A methionine lies exposed among the serines, threonines and valines of a β-sheet in the target, an alphaproteobacterial Activator of Hsp90 ATPase homologue 1/2-like C-terminal domain-containing protein. An 84-residue helical minibinder is modelled across this sheet. All structures and binding outcomes here come from computation, not experiment.

Target sequence: MTPSRSTTVSRFIAAPRERIYRAFLDADAVATWLPPDTMKGIVHAFEGREGGAFSMSLVYPDDETSQPGKTSDKTDRFEGRFAKLVPDERIVWATIFDSEDEGFSGEMTVSTMLSPADGGTDVTMVCGNIPSGIRLEDNEEGCRSTLGNLAAFVGG

Starting binder: GSELMGIRELKEALEGASPEERKRLIAEFALQVFGIDENENLLGFFESLLDEAEDVDEQLEVILEFIEEVMPDRIEELEELDRR

The predicted pose of the binder on its target:
């Protein structure tokens, strides 16, 4: 049996679900908390509604070979849409990387679930159908970093 | 290893189950489909969703809709298993 290409990361965030949910629907917020610490985000398009499209680039600080592995483009660009929005409960992004590499083809889903917890929210992020060119461990570490940035953003 | 359980097999397992066993079986099915090891917070999330359903048919609809949202290619795999 071939394992699915998915990751799951959970983090408790000391903020109400409503505050966290709004941080997914605001372009400036997403540009701030979504990128890993080693990158910055540039939002090109952002329609924060079900079916709405978004487009974003992650830019490495030096745009050089300082990233792990081999040299790539100056930016990592991806397109997506809000595939499902359940207010204060779930956000599902469907994303496609802008790459000629077949290892980055296909549509990756990023599903975030917001569960009430004592003193805040248990946030679970599931990435599904992860492209073959992305190591699952690297994706998992990226999701952990992203949730850490979200926690800092919404918790003040 | 374990084989992915199809929807038909899940329904058969649910026929004799108590309401509490049914909730647990469906939540564990969802974790298996996502390829996720034990995760108590996510199990609680699924159980909370299933508590709102009136019967097992609704519980299954909730979970299958969730799977389709998160891993649409997994739904195709489950459908293939049922067609065998």
């Amino acid at each position: 049996m071939t394992p699915s290409r998915s990751t799951t990361v959970s983090r408790f965030i000391a903020a109400p679900r409503e505050r966290i949910y709004r941080a997914f629907l605001d372009a400036d917020a997403v540009a701030t908390w979504l990128p890993p610490d080693t990158m910055k985000g540039i939002v090109h398009a952002f329609e924060g509604r079900e079916g709405g499209a978004f487009s974003m680039s992650l830019v490495y600080p030096d745009d050089e070979t300082s990233q792990p592995g081999k040299t790539s483009d100056k930016t990592d660009r991806f397109e997506g849409r809000f595939a499902k929005l359940v207010p204060d409960e779930r956000i599902v992004w469907a994303t496609i990387f802008d790459s000629e590499d077949e290892g980055f083809s296909g549509e990756m889903t990023v599903s975030t679930m917001l569960s009430p917890a004592d003193g805040g929210t248990d946030v679970t992020m599931v990435c599904g159908n992860i492209p073959s060119g992305i190591r699952l461990e690297d994706n998992e570490e990226g999701c952990r970093s992203t949730l850490g940035n979200l926690a800092a953003f919404v918790g003040g | 290893g374990s084989e992915l359980m199809g929807i038909r097999e899940l329904k058969e397992a649910l026929e004799g189950a108590s309401p509490e066993e049914r909730k647990r079986l469906i939540a564990e099915f969802a974790l298996q489909v996502f390829g996720i090891d034990e995760n108590e917070n996510l199990l609680g999330f699924f159980e909370s969703l299933l508590d709102e359903a009136e019967d097992v048919d609704e519980q299954l609809e909730v979970i299958l809709e969730f799977i389709e949202e998160v891993m649409p290619d997994r739904i195709e795999e489950l459908e293939e298993l049922d067609r065998r």

Each trial alters the template, meaning the best design so far.

## Trial 1: F45Y and E58K

The F45Y/E58K mutant is classed as affinity-enhancing in prediction. In binder helix 3, F45 rests against target M113 and S115, whereas Y45 meets E89 and hydrogen-bonds to R90. The new hydroxyl plausibly helps, since position 58 has no steady target contact, but neither substitution is tested alone. Both enter the template.

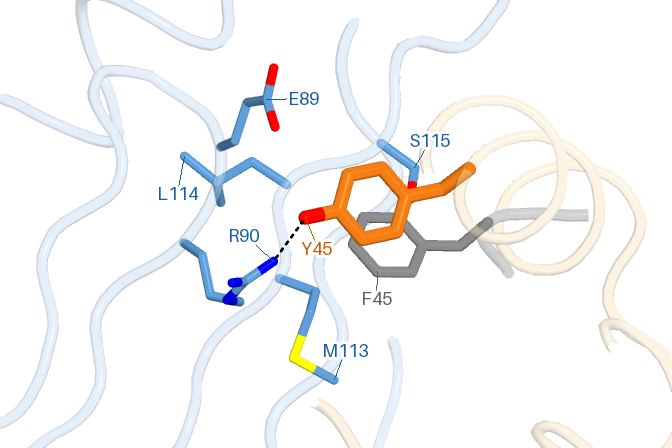
F45Y, with the old side chain gray, the new one orange and target residues including E89, R90 and M113 blue. The close-ups each come from a single predicted structure, whose polar contacts are dashed; the description keeps to bonds found in a majority of the models.

## Trial 2: F34Q and N41L

Next to the template, the F34Q/N41L variant is predicted to bind far worse. Binder F34, in helix 2, makes a backbone hydrogen bond to target T8, and binder N41 touches target A117 and D122. The variant cannot be placed reliably, and either substitution could be responsible.

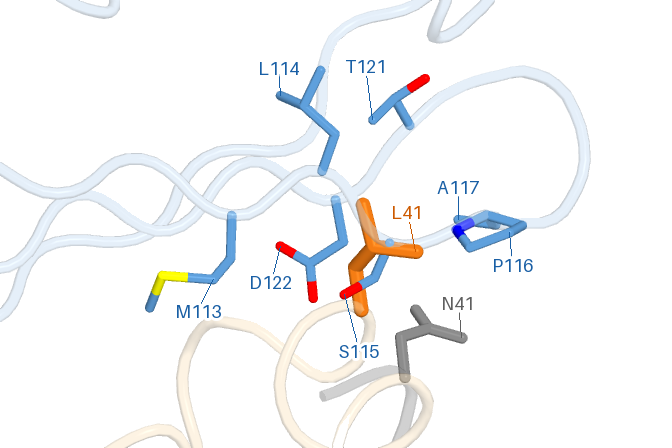
N41L, overlaid on the earlier pose, near target A117 and D122.

## Trial 3: E69Q and E80I

E69Q with E80I makes for an essentially unchanged binder in the model. In helix 4, Q69 still touches target K84 but loses V92 and the salt bridge to R90. Position 80 stays off the interface. As the pose shifts, binder I36 leaves target T8, while Y45 gains a possibly compensating hydrogen bond to target E89. Neither substitution is kept.

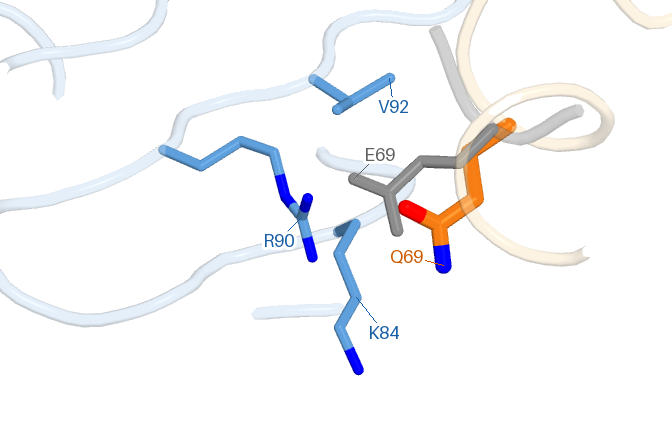
E69Q beside target K84, R90 and V92.

## Trial 4: Y45R

With Y45R, the binder is expected to engage the target far less readily. The tyrosine lies against target E89 and bonds to R90, but the arginine variant finds no dependable pose. Losing the ring and bringing positive charge near R90 may both hurt.

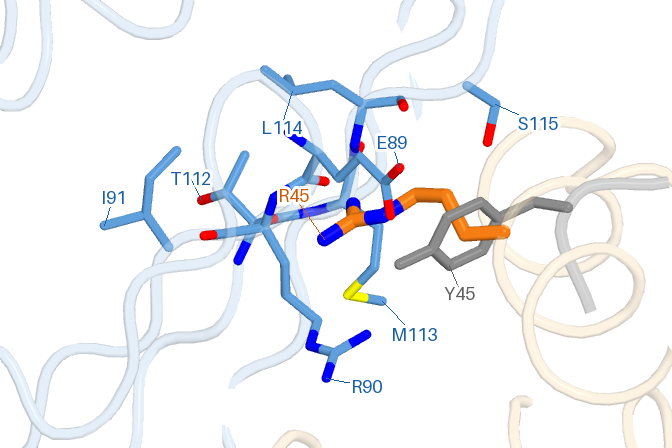
Y45R, overlaid on the earlier pose, near target E89, R90 and M113.

## Trial 5: I36S and R74L

The I36S/R74L mutant is computed to be affinity-reducing. Binder loop residue I36 loses its packing against target T8, position 74 loses its glancing contact with target S4 and S6, and the pose shifts. Serine may be too small to replace isoleucine, though R74L could matter as much.

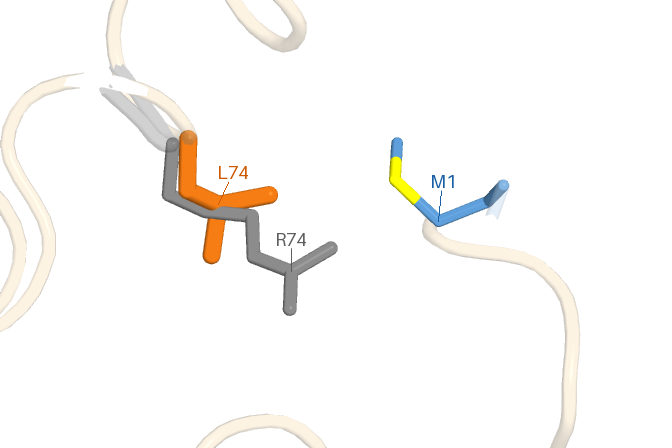
R74L near target M1, with the old binder overlaid on the new pose.

## Trial 6: N41E

Compared with the template, the N41E variant has worse predicted binding. In binder helix 3, neutral N41 touches target A117 and D122. Glutamate keeps only the D122 contact, and the neighbouring carboxylates probably repel.

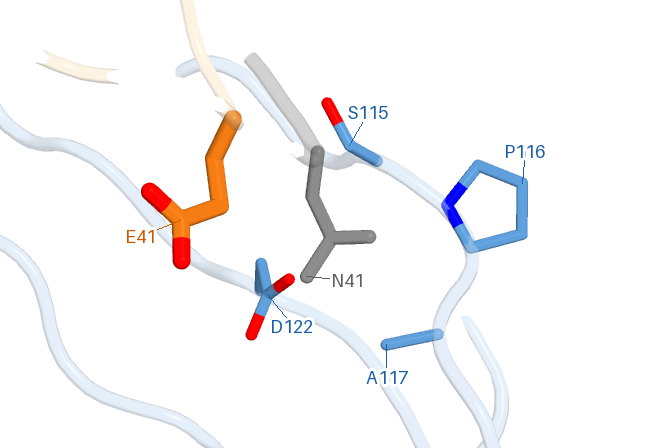
N41E beside target A117 and D122.

## Trial 7: L42S and V70D

L42S with V70D makes for a far worse predicted binder. Binder L42 covers target T124, while V70 sits against target S111 and V126 and bonds through its backbone to T109. The variant has no reliable placement, perhaps because polar groups are costly to bury at these spots.

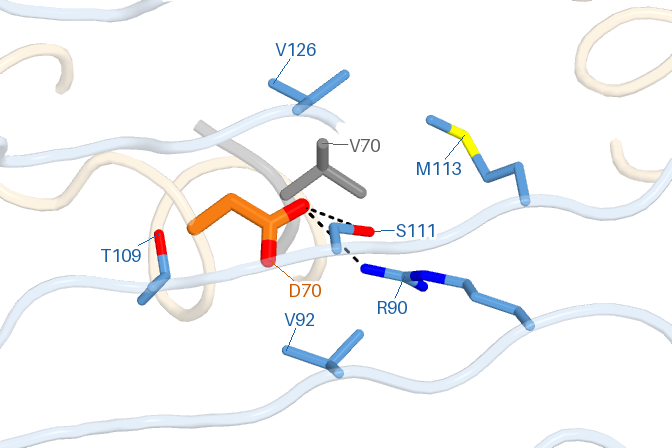
V70D among target T109, S111 and V126.

## Trial 8: R74H

Carrying R74H, the design is predicted to bind far less readily. R74, in binder helix 5, only grazes target S4 and S6, yet the histidine variant has no trustworthy pose. The contacts do not explain so large a loss.

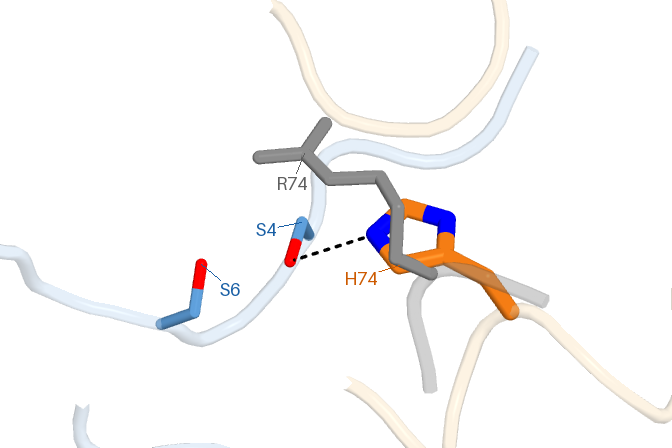
R74H beside target S4 and S6.

## Trial 9: F66R and E77Q

The F66R/E77Q mutant is predicted to be strongly affinity-reducing. Binder F66, in helix 4, lies against target R90 and M113, whereas E77 merely brushes target S4. No convincing complex emerges. Replacing a ring with positive charge beside R90 is the likelier cause, though it is not isolated.

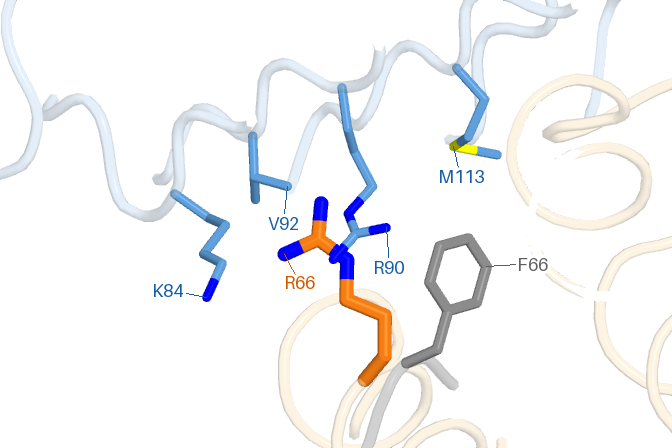
F66R, overlaid on the earlier pose, near target R90 and M113.

## Trial 10: N39Y and L42N

Relative to the template, the N39Y/L42N variant is modelled as binding far worse. Binder loop residue N39 skims target S10, D122 and T124, and L42 rests on T124. The variant's position is uncertain: tyrosine may crowd the loop, or asparagine may poorly replace leucine's nonpolar surface.

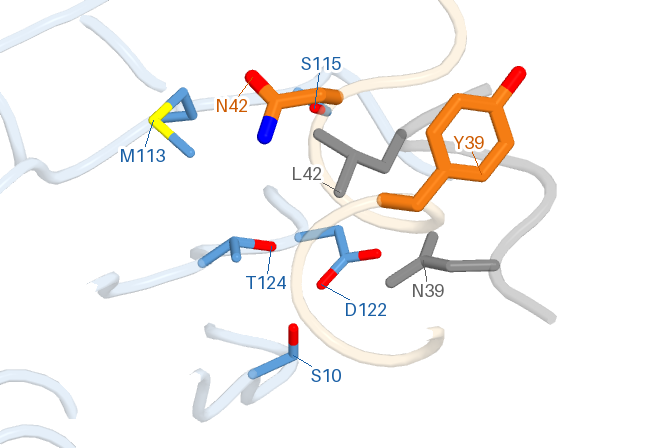
L42N and N39Y, overlaid on the earlier pose, near target S10, D122 and T124.

## Trial 11: N41P

N41P makes for a better predicted binder. Proline trades target A117 for S10 and retains D122, so the benefit may come from reaching S10 without negative charge. Elsewhere, binder F34 and Y45 gain hydrogen bonds to target S6 and E89, respectively. N41P joins the template.

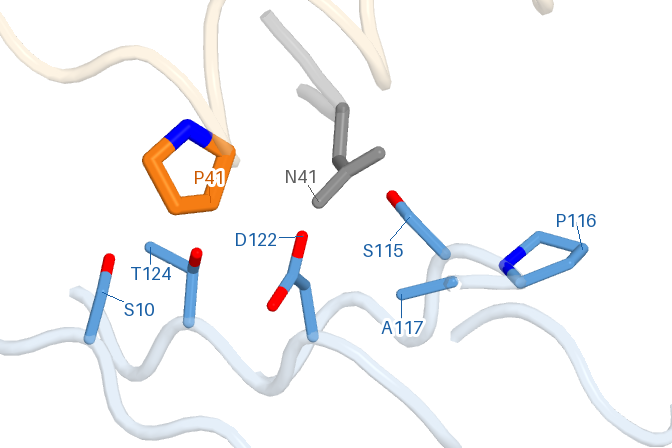
N41P beside target S10, A117 and D122.

## Trial 12: M71R

With M71R, the binder is expected to attach far less readily. Binder loop residue M71 rests on target S6, and the variant cannot be positioned with confidence. A charged group may be hard to accommodate so close to the sheet.

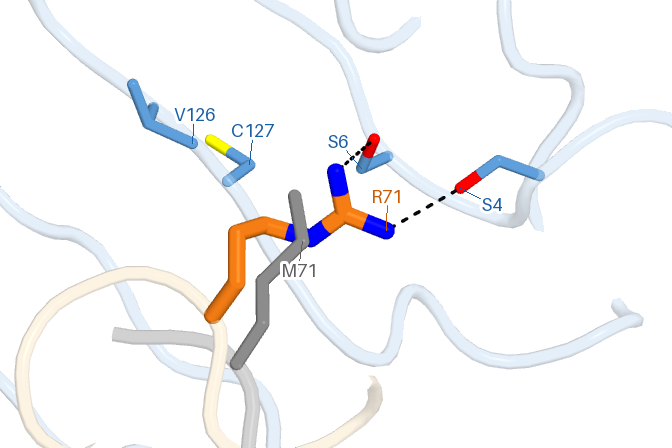
M71R near target S4, S6 and V126.

## Trial 13: V70N and D73E

The V70N/D73E mutant is classed as strongly affinity-reducing in the model. Binder D73 has no steady partner, whereas V70 fits against target S111 and V126. The variant lacks a credible pose, and, as with V70D, polarity at position 70 is a plausible cause.

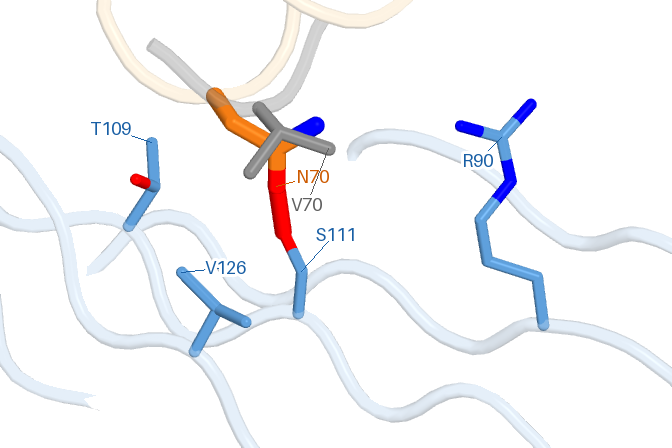
V70N among target T109, S111 and V126.

## Trial 14: F34L and D73E

Next to the template, the F34L/D73E variant is predicted to bind far better. Binder E73 now touches and hydrogen-bonds to target S4, presumably through its longer reach. L34 gives up target V126 and the backbone bond to S6, while binder I36 takes over V126 and E69 gains a salt bridge to target K84.

The credit cannot be divided, and both substitutions join the template. The result also points to V70N as the problem in trial 13.

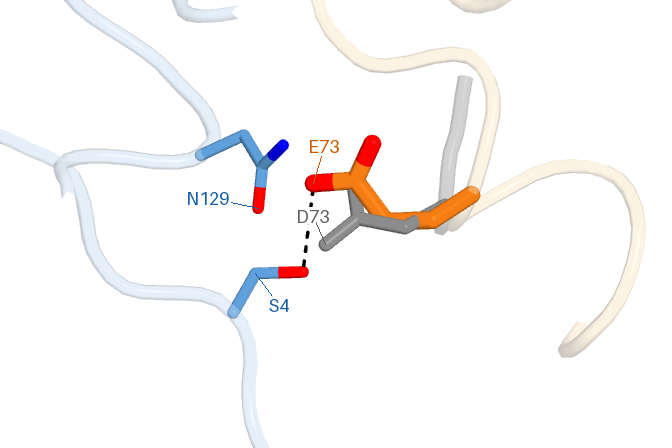
D73E near target S4 and N129.

## Trial 15: V70L and E77I

V70L with E77I makes for a far worse binder in prediction. L70 keeps target S111 but loses V126 and the backbone bond to T109, suggesting that leucine fits poorly despite being nonpolar. Binder M71 also leaves target S6, and position 77 loses target M1, so both substitutions may contribute.

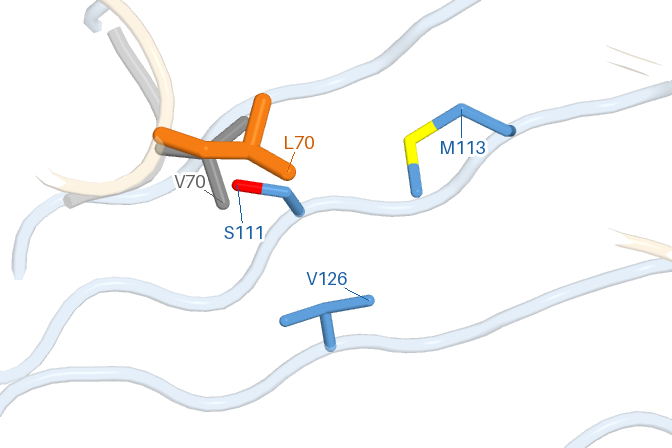
V70L beside target S111, M113 and V126.

## Trial 16: P41H

With P41H, the design is expected to bind about as before. Histidine keeps target S10 but releases D122, and gains elsewhere appear to balance losses: binder Y45 bonds to target E89, for example, while N39 loses its bond to S10. Proline's rigidity therefore seems dispensable, though the template retains P41.

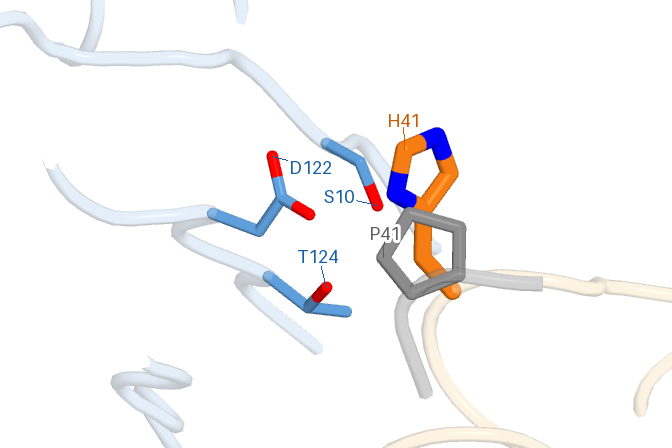
P41H beside target S10, D122 and T124.

## Trial 17: L42T and F66A

The L42T/F66A mutant is computed to be strongly affinity-reducing. Both smaller side chains lose target M113, and A66 scarcely reaches target R90. A hydrogen bond from T42 to target T124 and a new contact from binder F46 to M113 apparently cannot replace the lost hydrophobic packing.

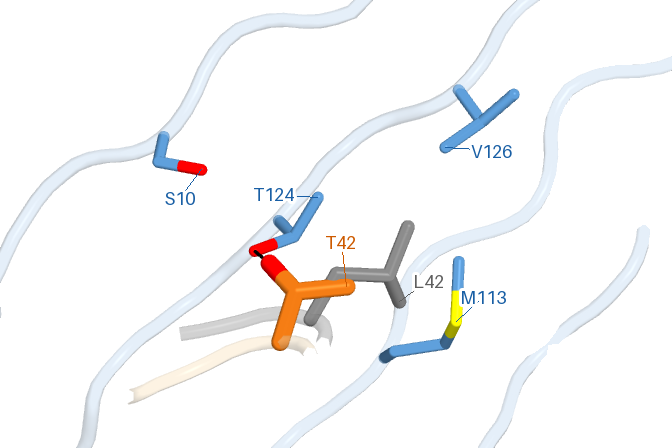
L42T beside target M113 and T124.

## The final design

The best design, from trial 14, carries F34L, N41P, F45Y, E58K and D73E. It has a confidently modelled interface and is predicted to bind far better than the starting binder.

Final sequence: GSELMGIRELKEALEGASPEERKRLIAEFALQVLGIDENEPLLGYFESLLDEAEDVDKQLEVILEFIEEVMPERIEELEELDRR

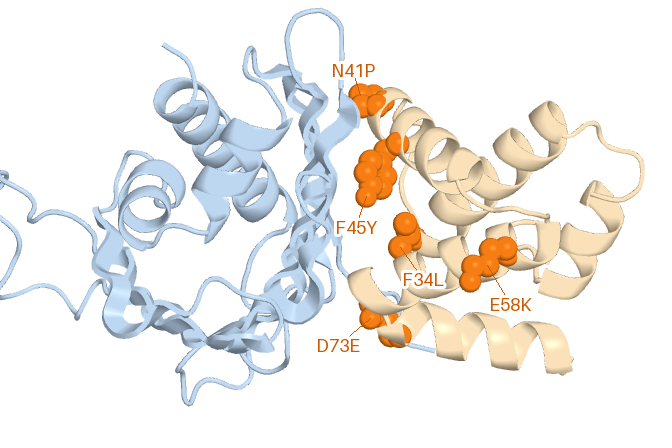
The final complex, with the target pale blue, the binder pale orange and side chains that differ from the start as orange spheres.

## What the target wants

The predictions favor a nonpolar centre, with binder L42 and F66 covering target M113, I36 and a compact V70 on target V126, and M71 against target S6. Around it they favor matched polar groups: Y45 bonding to target R90, E73 reaching target S4, and proline or histidine at position 41 against target S10. Binder E69 pairs with target K84 and R90, although glutamine appears tolerable.

The single substitutions argue against arginine at binder positions 45 and 71, glutamate at 41 and histidine at 74. The paired ones argue, less directly, against small or polar side chains at 36, 42 and 66, and against polar or larger replacements for V70.